# Side-chain swaps in a minibinder against RuvC

The target was the crossover junction endodeoxyribonuclease RuvC from Verrucomicrobiota, an enzyme that resolves Holliday junctions in DNA.

Target sequence: MRVLAIDPAIRHTGYAVIEGNSREARALEYGTLSIPQSRSQSECLLLIHERIGELIASWQPDELAIEQIIYVQSHRTAITMGSARAAVVIAAAGCGLRIMEYPPTCVKLAVVGKGSAQKQQVAFMMRALLHLTETPPPDAADALAIAFTHLAATDPLRAHLFDKRKYI

Starting minibinder, 67 residues: GEIELLANFAEPFLDFGRPQLVRDFLDFVREYLKRHPGFPASLRKGVLTEDDKLEIGRVYYQFRASQ

Backbone model:
Amino acid sequence: MRVLAIDPAIRHTGYAVIEGNSREARALEYGTLSIPQSRSQSECLLLIHERIGELIASWQPDELAIEQIIYVQSHRTAITMGSARAAVVIAAAGCGLRIMEYPPTCVKLAVVGKGSAQKQQVAFMMRALLHLTETPPPDAADALAIAFTHLAATDPLRAHLFDKRKYI
Amino acid sequence: GEIELLANFAEPFLDFGRPQLVRDFLDFVREYLKRHPGFPASLRKGVLTEDDKLEIGRVYYQFRASQ
């Protein structure tokens, strides 16, 4: 299975494309879409939408995975995060790609083995499990973790860990 | 010893309130080492390389997946 995963953010969206199964996976491409402050919010949303479309065209992923938004610091942050997420969702849906949503605790549990895992532990496990030459930067590490969680969810012996995921 | 070095590296991943989990992990690693006698390459020298730590991370994942 080939998975595209996105960690939406208005100016530093994390993305990852991985391929494999519940036991073994490799990273095909990952990084951060960094957009300078000189770009307006509407330009950021367009660039996100375009970049997702390019990733889908280039890699032909089977599905897209994203993380649920649970806690935000302000209404403005929630609107901005929701807008970036909408740009991703619209681009994927426009390509006919199914989208799975995971709770953040589910991602941490799948990757580290505990739902309270720290960001450094997540990045370390992504380097270990995907055999990366260096520790990925934070936004890319989060996207890799979401993608890996989607592959891990194909294991019928671990199905109970993913009961709270949903197609959107 | 070697097992204590492995346990100290893995401790941040294991919950302290679960001594049975720690013991079970160490038993899992002992069986793994029997099947992989060259790993970790530096363990006999009392040090863990970055590659050793990454492989222990993979062993830890296998252990957690088996629980």
């Amino acid at each position: 299975m080939r998975v595209l995963a996105i960690d939406p953010a208005i100016r530093h969206t994390g993305y990852a494309v991985i391929e494999g199964n519940s036991r073994e996976a490799r990273a095909l491409e990952y990084g951060t879409l960094s957009i300078p402050q000189s770009r307006s919010q509407s330009e950021c949303l367009l660039l996100i939408h375009e970049r997702i479309g390019e990733l889908i065209a280039s890699w032909q992923p089977d599905e897209l995975a994203i993380e649920q938004i649970i806690y935000v610091q302000s209404h403005r942050t929630a609107i901005t995060m929701g807008s970036a997420r909408a740009a991703v969702v619209i681009a994927a849906a426009g390509c006919g790609l199914r989208i799975m949503e995971y709770p953040p605790t589910c991602v941490k549990l799948a990757v580290v083995g505990k739902g309270s895992a720290q960001k450094q532990q997540v990045a370390f496990m992504m380097r270990a499990l995907l055999h990366l030459t260096e520790t990925p930067p934070p936004d890319a590490a989060d996207a890799l973790a979401i993608a890996f969680t989607h592959l891990a969810a194909t294991d019928p012996l671990r199905a109970h860990l993913f009961d709270k995921r949903k197609y959107i | 010893g070697e097992i204590e070095l492995l346990a100290n590296f893995a401790e941040p991943f294991l919950d302290f309130g679960r001594p049975q989990l720690v013991r079970d992990f160490l038993d899992f690693v002992r069986e793994y080492l029997k099947r992989h006698p060259g790993f970790p390459a530096s363990l006999r020298k009392g040090v863990l390389t970055e590659d050793d730590k990454l492989e222990i991370g993979r062993v830890y994942y296998q252990f957690r997946a088996s629980q």

The site on RuvC was largely helical. Its nonpolar side chains included Val112, Phe124, Met125, Ala128, Leu129 and Phe148, accompanied by polar Gln121 and Arg127 and by loops bearing Ser22, Arg23, Gly113, Lys114, His131 and Arg158. The binder faced it with helices 1 and 4.

Each trial made one swap in the incumbent, the best design up to that point. All structures and outcomes were computed, and none was confirmed by experiment.

## Trial 1: K53M

K53M greatly reduced predicted binding and was dropped. The binder's Lys53, in helix 4, had only grazed target Phe124, yet with methionine the model could not place the binder reliably. So slight a contact did not explain the loss.

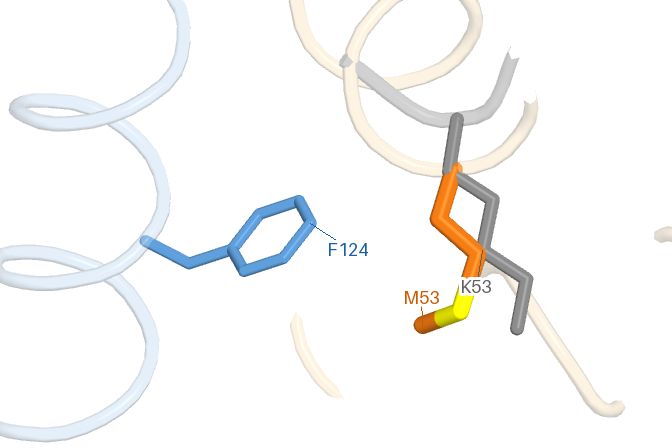
The K53M swap near target Phe124, with the old side chain in gray, the new one in orange and the target in blue. Only one of the repeated predictions is pictured each time, with dashes for its possible hydrogen bonds; the text goes by what most predictions agree on, which may be fewer bonds.

## Trial 2: Y61A

Y61A was computed to be highly unfavorable, and the starting design stayed. In helix 4, the binder's Tyr61 had rested against target Met125, Leu129 and Phe148 and hydrogen-bonded to Arg158. Alanine gave no dependable complex, probably because a methyl group could not cover that nonpolar patch.

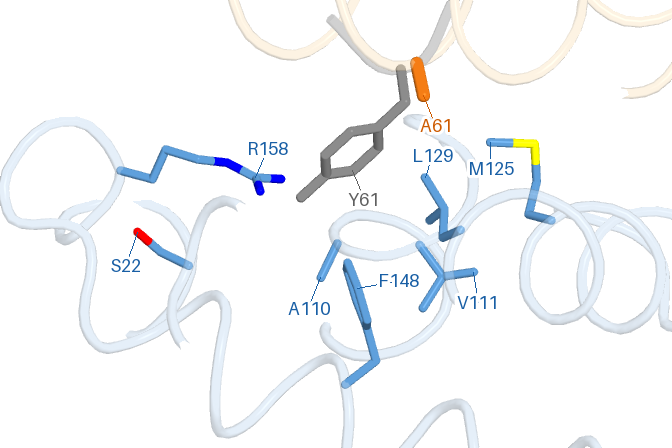
Y61A laid onto the earlier design's pose, with target residues including Met125, Leu129, Phe148 and Arg158.

## Trial 3: A65L

A65L improved predicted binding and entered the incumbent. Ala65, near the end of the binder's helix 4, had made no lasting contact. Leucine lay against target Arg23 and Arg158, presumably using their aliphatic stems, and its backbone hydrogen-bonded to Arg158.

Nearby, binder Tyr61 gained a hydrogen bond to the backbone of target Ser22. Binder Arg64 traded its bond to the target backbone at Gly113 for bonds at Leu109 and Ala110, so some benefit may have been indirect.

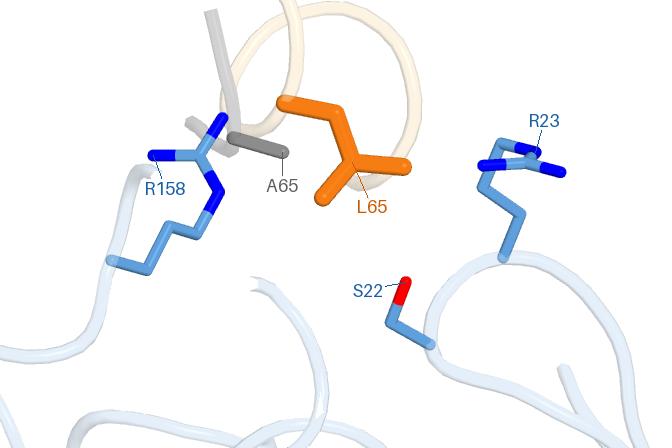
A65L beside target Ser22, Arg23 and Arg158.

## Trial 4: Y60M

The Y60M variant was superior by the score and became the incumbent. In helix 4, binder Tyr60 had by now only brushed target Val112 and Gly113, and methionine touched Met125 just as lightly. Binder Arg64 meanwhile moved a hydrogen bond from the backbone of target Leu109 to that of Val112. Removing the ring may have let that arginine settle better.

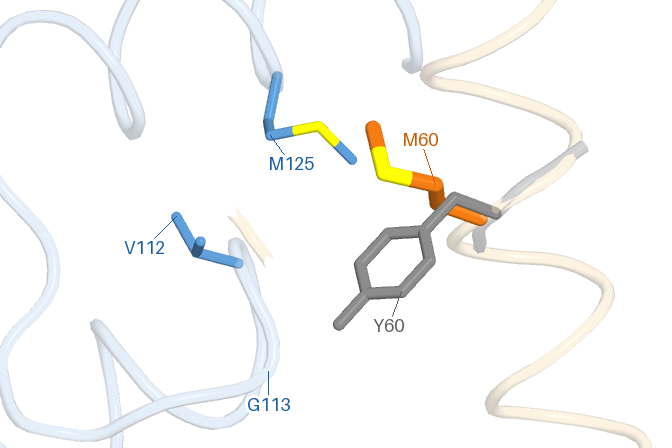
Y60M with target Val112, Gly113 and Met125.

## Trial 5: Y61T

By the model, Y61T made the design far less likely to bind, and it was discarded. The binder's tyrosine had spanned target Leu129 and Phe148 while hydrogen-bonding to the Ser22 backbone. With threonine, no convincing arrangement emerged. Although it retained a hydroxyl, it probably lacked the reach and broad surface of the ring.

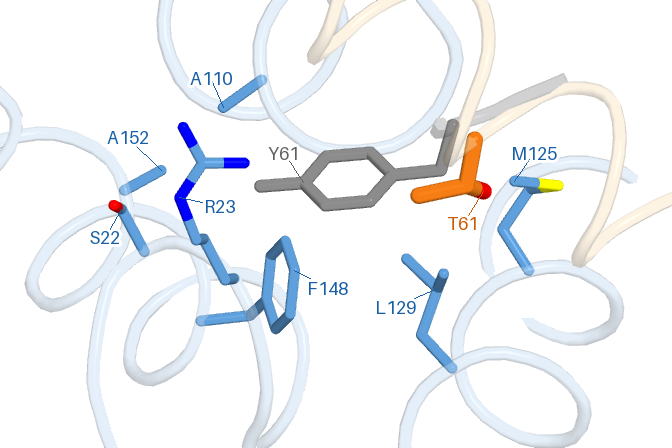
Y61T laid onto the earlier design's pose, with target residues including Ser22, Leu129 and Phe148.

## Trial 6: R58A

Predicted binding fell sharply with R58A, so arginine stayed. From helix 4, binder Arg58 had leaned on target Ala128 and His131 and donated a hydrogen bond to the Ala128 backbone. Alanine offered neither the length nor the side-chain donor, which may be why the binder's placement became uncertain.

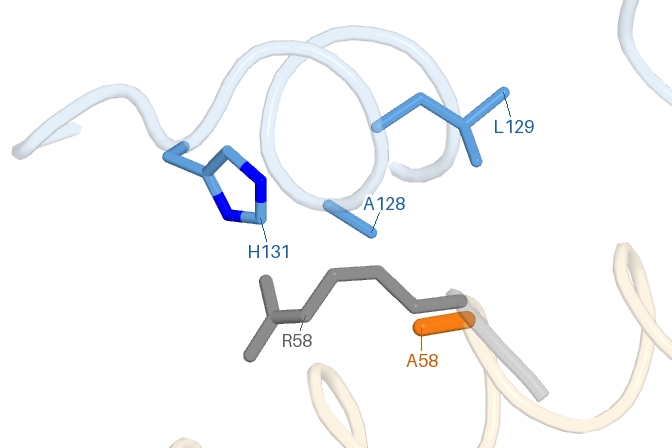
R58A near target Ala128, Leu129 and His131.

## Trial 7: L54E

L54E was far inferior by the score and was rejected. Leu54, in the binder's helix 4, had nestled against target Phe124, Arg127 and Ala128. Glutamate kept the latter two and formed a salt bridge with Arg127, but lost Phe124. Binder Glu50 also lost its bridge to that arginine, and binder Leu65 left target Arg23. The new ion pair apparently could not pay for putting charge on a nonpolar surface.

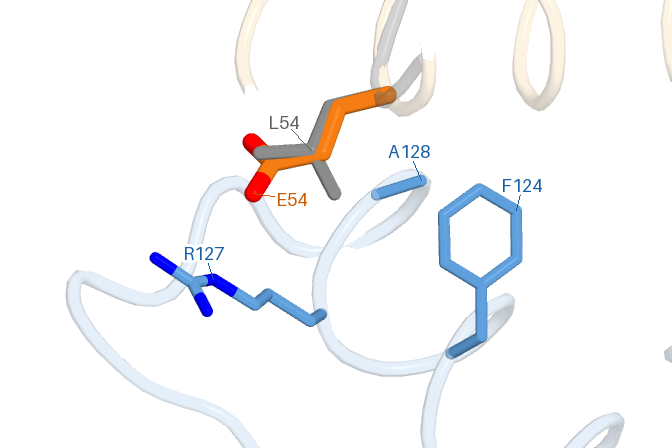
L54E with target Phe124, Arg127 and Ala128.

## Trial 8: R64M

R64M was computed to be strongly unfavorable and was not kept. Binder Arg64, in helix 4, had hydrogen-bonded to the target backbone at Ala110, Val111 and Val112 while lying along Val112 and Gly113. Methionine retained only the Gly113 contact. Binder Tyr61 gained target Met125 but lost its Ser22 bond, and binder Leu65 lost target Arg23. The backbone carbonyls probably needed donors that methionine could not supply.

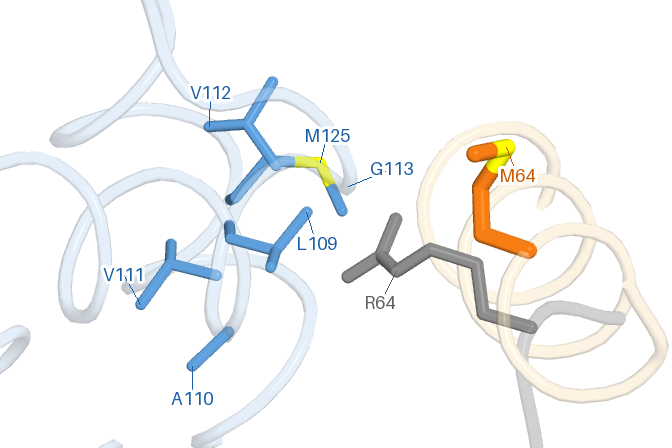
R64M beside target Leu109 through Gly113 and Met125.

## Trial 9: R58M

R58M reduced predicted binding, and the incumbent stood. The binder's methionine still met target His131 but lost both the packing and the hydrogen bond at Ala128. The penalty was smaller than with alanine, suggesting that a long side chain did part of the job and the guanidinium group added more.

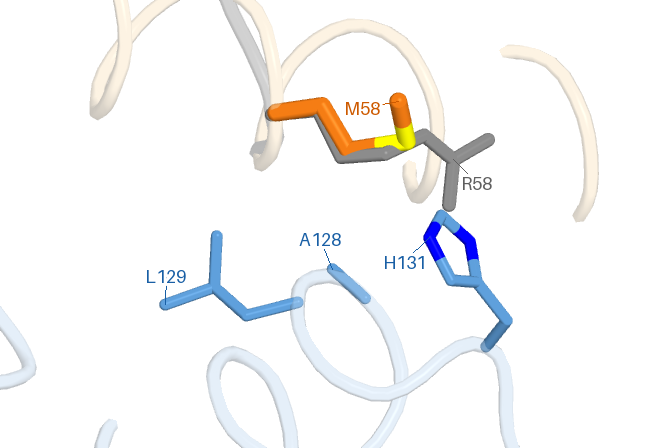
R58M with target Ala128, Leu129 and His131.

## Trial 10: L65F

With L65F the design was less likely to bind, by the model, and leucine was retained. Phenylalanine kept contact with target Arg158 but lost the hydrogen bond to it and no longer met Arg23. Binder Tyr61 lost its bond to target Ser22, and binder Arg64 exchanged bonds to target Ala110 and Val111 for one to Gly113. The bulkier ring may have nudged this end of the helix out of position.

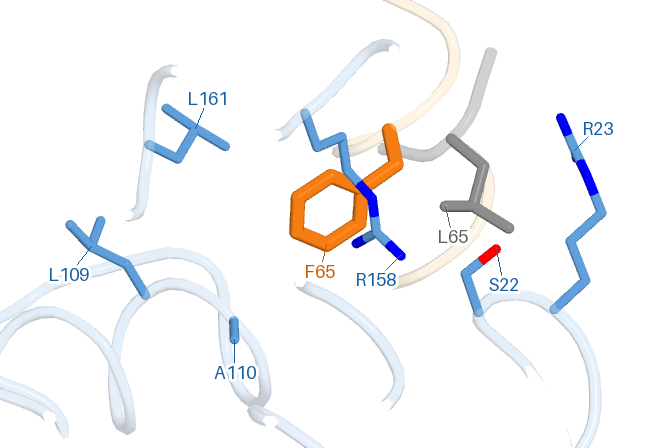
L65F among target residues including Ser22, Arg23, Ala110 and Arg158.

## Trial 11: L14D

L14D caused a large drop in predicted binding and was set aside. Leu14, in a binder loop, had only skimmed target Lys114, and aspartate found no steady partner. Farther off, binder Tyr61 and Leu65 lost their contacts with target Ser22 and Arg23, respectively. The local contacts explained little, although leucine may have supported the binder's own fold.

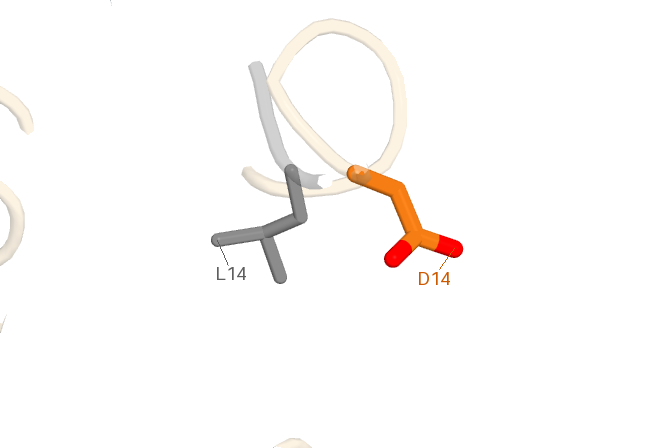
L14D, with no target residue close enough to be drawn.

## Trial 12: E50K

By the score, E50K was greatly inferior, leaving the incumbent in place. Glu50, in the binder's helix 4, had formed a salt bridge with target Arg127, and the lysine variant could not be positioned with confidence. Repulsion between the new positive charge and that arginine was a plausible cause.

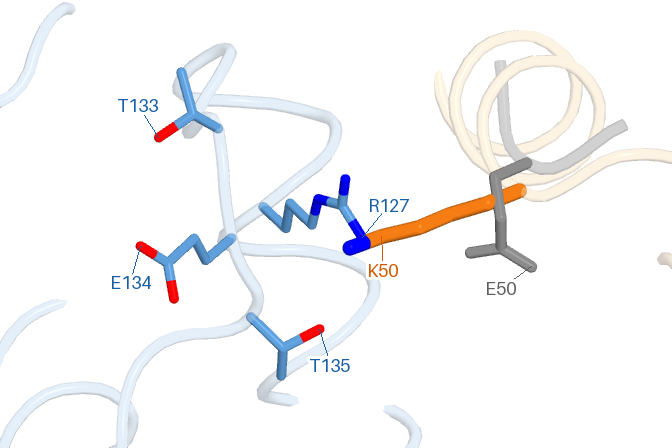
E50K laid onto the earlier design's pose, with target Arg127, Thr133, Glu134 and Thr135.

## Trial 13: K53Y

K53Y was computed to be very unfavorable and was dropped. In this incumbent, binder Lys53 lay against target Phe124, whereas tyrosine yielded no trustworthy complex. Since neither methionine nor an aromatic ring could substitute, lysine's charge may have mattered, though the contacts did not show how.

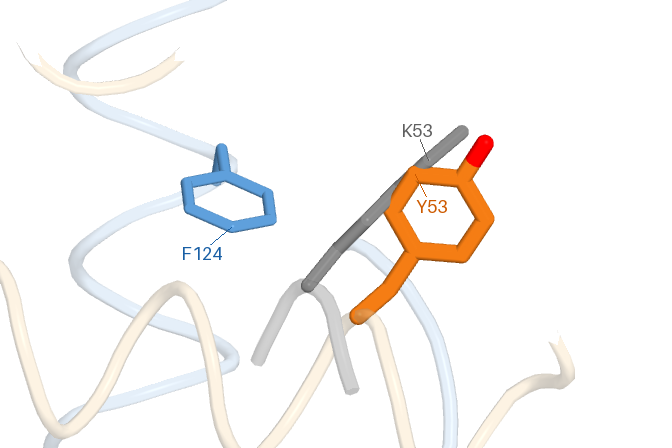
K53Y laid onto the earlier design's pose, beside target Phe124.

## Trial 14: E50P

E50P left predicted binding essentially unchanged and was not adopted. Proline gave up the binder's salt bridge to target Arg127 and made no stable contact in return. The bridge therefore seemed dispensable, and the E50K penalty more likely came from adding positive charge than from removing the acid.

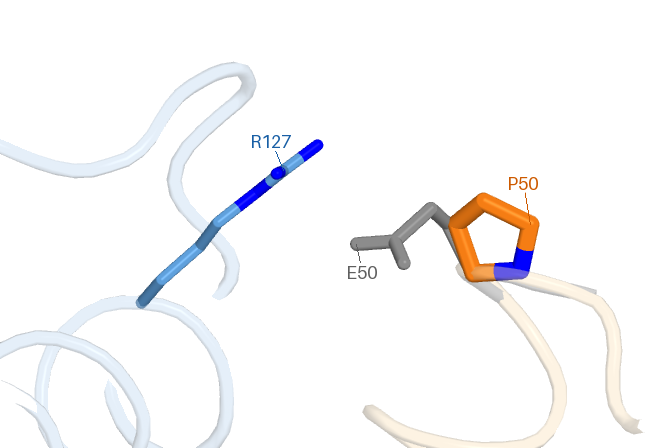
E50P near target Arg127.

## Trial 15: L6V

L6V made the design more likely to bind, by the model, and was carried forward. Neither leucine nor valine at this position in the binder's helix 1 held a contact with RuvC. The interface offered no explanation, though a change in internal packing was possible.

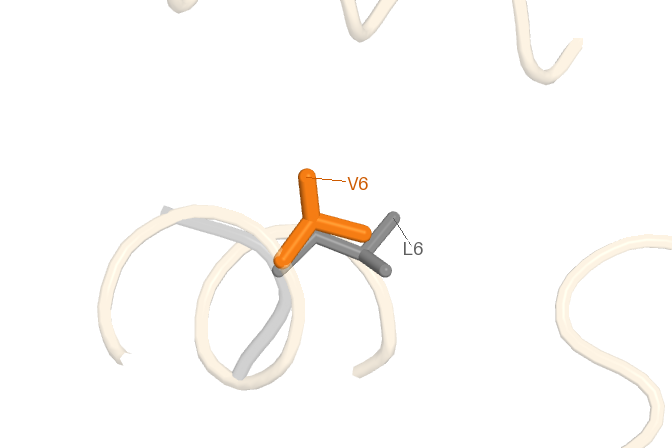
L6V, with no target residue near enough to show.

## Trial 16: V22F

V22F was about level by the score, so valine stayed. This position in the binder's helix 2 had no steady target contact before or after, and the larger ring appeared simply to be tolerated.

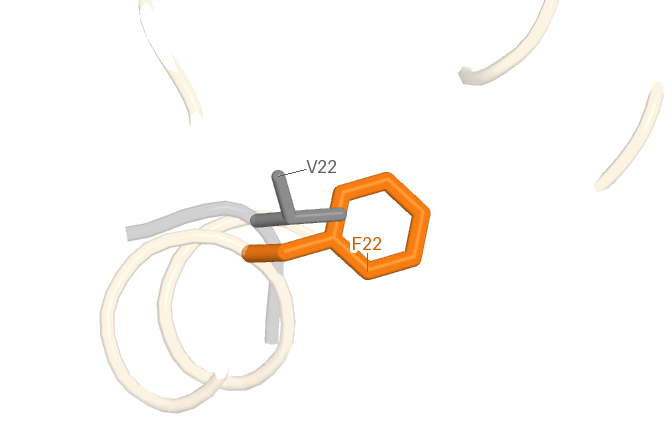
V22F, with no target residue within drawing distance.

## Trial 17: P40L

P40L was computed to be favorable and joined the incumbent. Neither residue, in the binder's helix 3, engaged the target, so contacts did not account for the gain. Leucine generally suits a helix better than proline and may have steadied the fold.

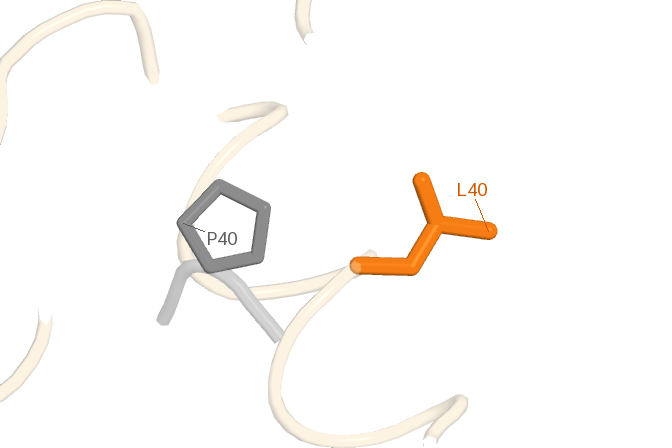
P40L with the old binder laid onto the new pose and no target residue close enough to be drawn.

## Trial 18: V22F

Repeated on the incumbent carrying Leu40, V22F left predicted binding about the same and was not retained. Once again, neither valine nor phenylalanine made a persistent contact with RuvC.

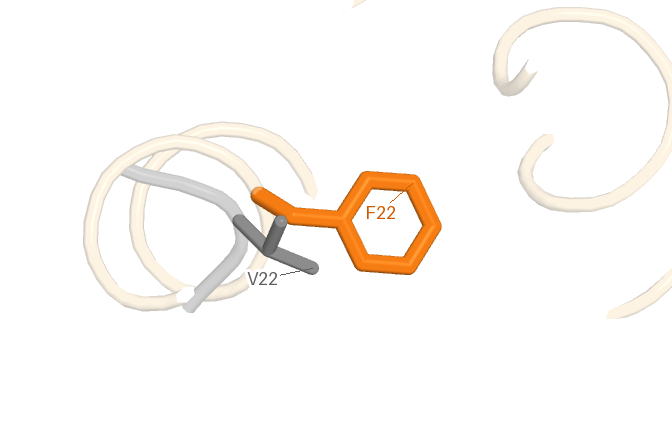
The repeated V22F swap, with no target residue near enough to show.

## The final design

The best design carried L6V+P40L+Y60M+A65L. It was far superior to the start by the score, and its interface was predicted with confidence.

Final sequence: GEIELVANFAEPFLDFGRPQLVRDFLDFVREYLKRHPGFLASLRKGVLTEDDKLEIGRVMYQFRLSQ

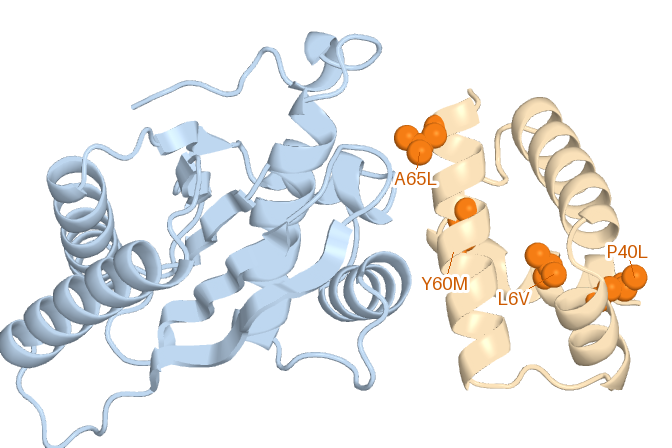
The whole final complex, with the target in pale blue, the binder in pale orange and the side chains that differ from the start as orange spheres.

## What this target wants from a binder

The predictions favored nonpolar packing from helix 4, combined with hydrogen bonds to the target backbone. Binder position 54 preferred leucine against target Phe124, Arg127 and Ala128. Position 61 called for tyrosine, covering target Leu129 and Phe148 and reaching Ser22. Arginines at binder positions 58 and 64 supplied long donors for the target backbone, the first at Ala128 and the second at Val111 and Val112. Lysine was preferred at 53, beside target Phe124, and leucine outdid both alanine and phenylalanine at 65, beside target Arg158.

In helix 1, binder Phe9 and Phe13 lay against target Phe124, and the backbone of binder Pro12 bonded to target Lys114 and Gln121, though no trial tested these three positions. The model also favored Val6, Leu14, Leu40 and Met60 in the binder, despite little or no target contact.

The changes to avoid, by these predictions, were shortening Tyr61, removing either arginine's donors, putting methionine or tyrosine at 53, placing an acid at 14 or 54, and setting a positive charge at 50, next to the target's Arg127.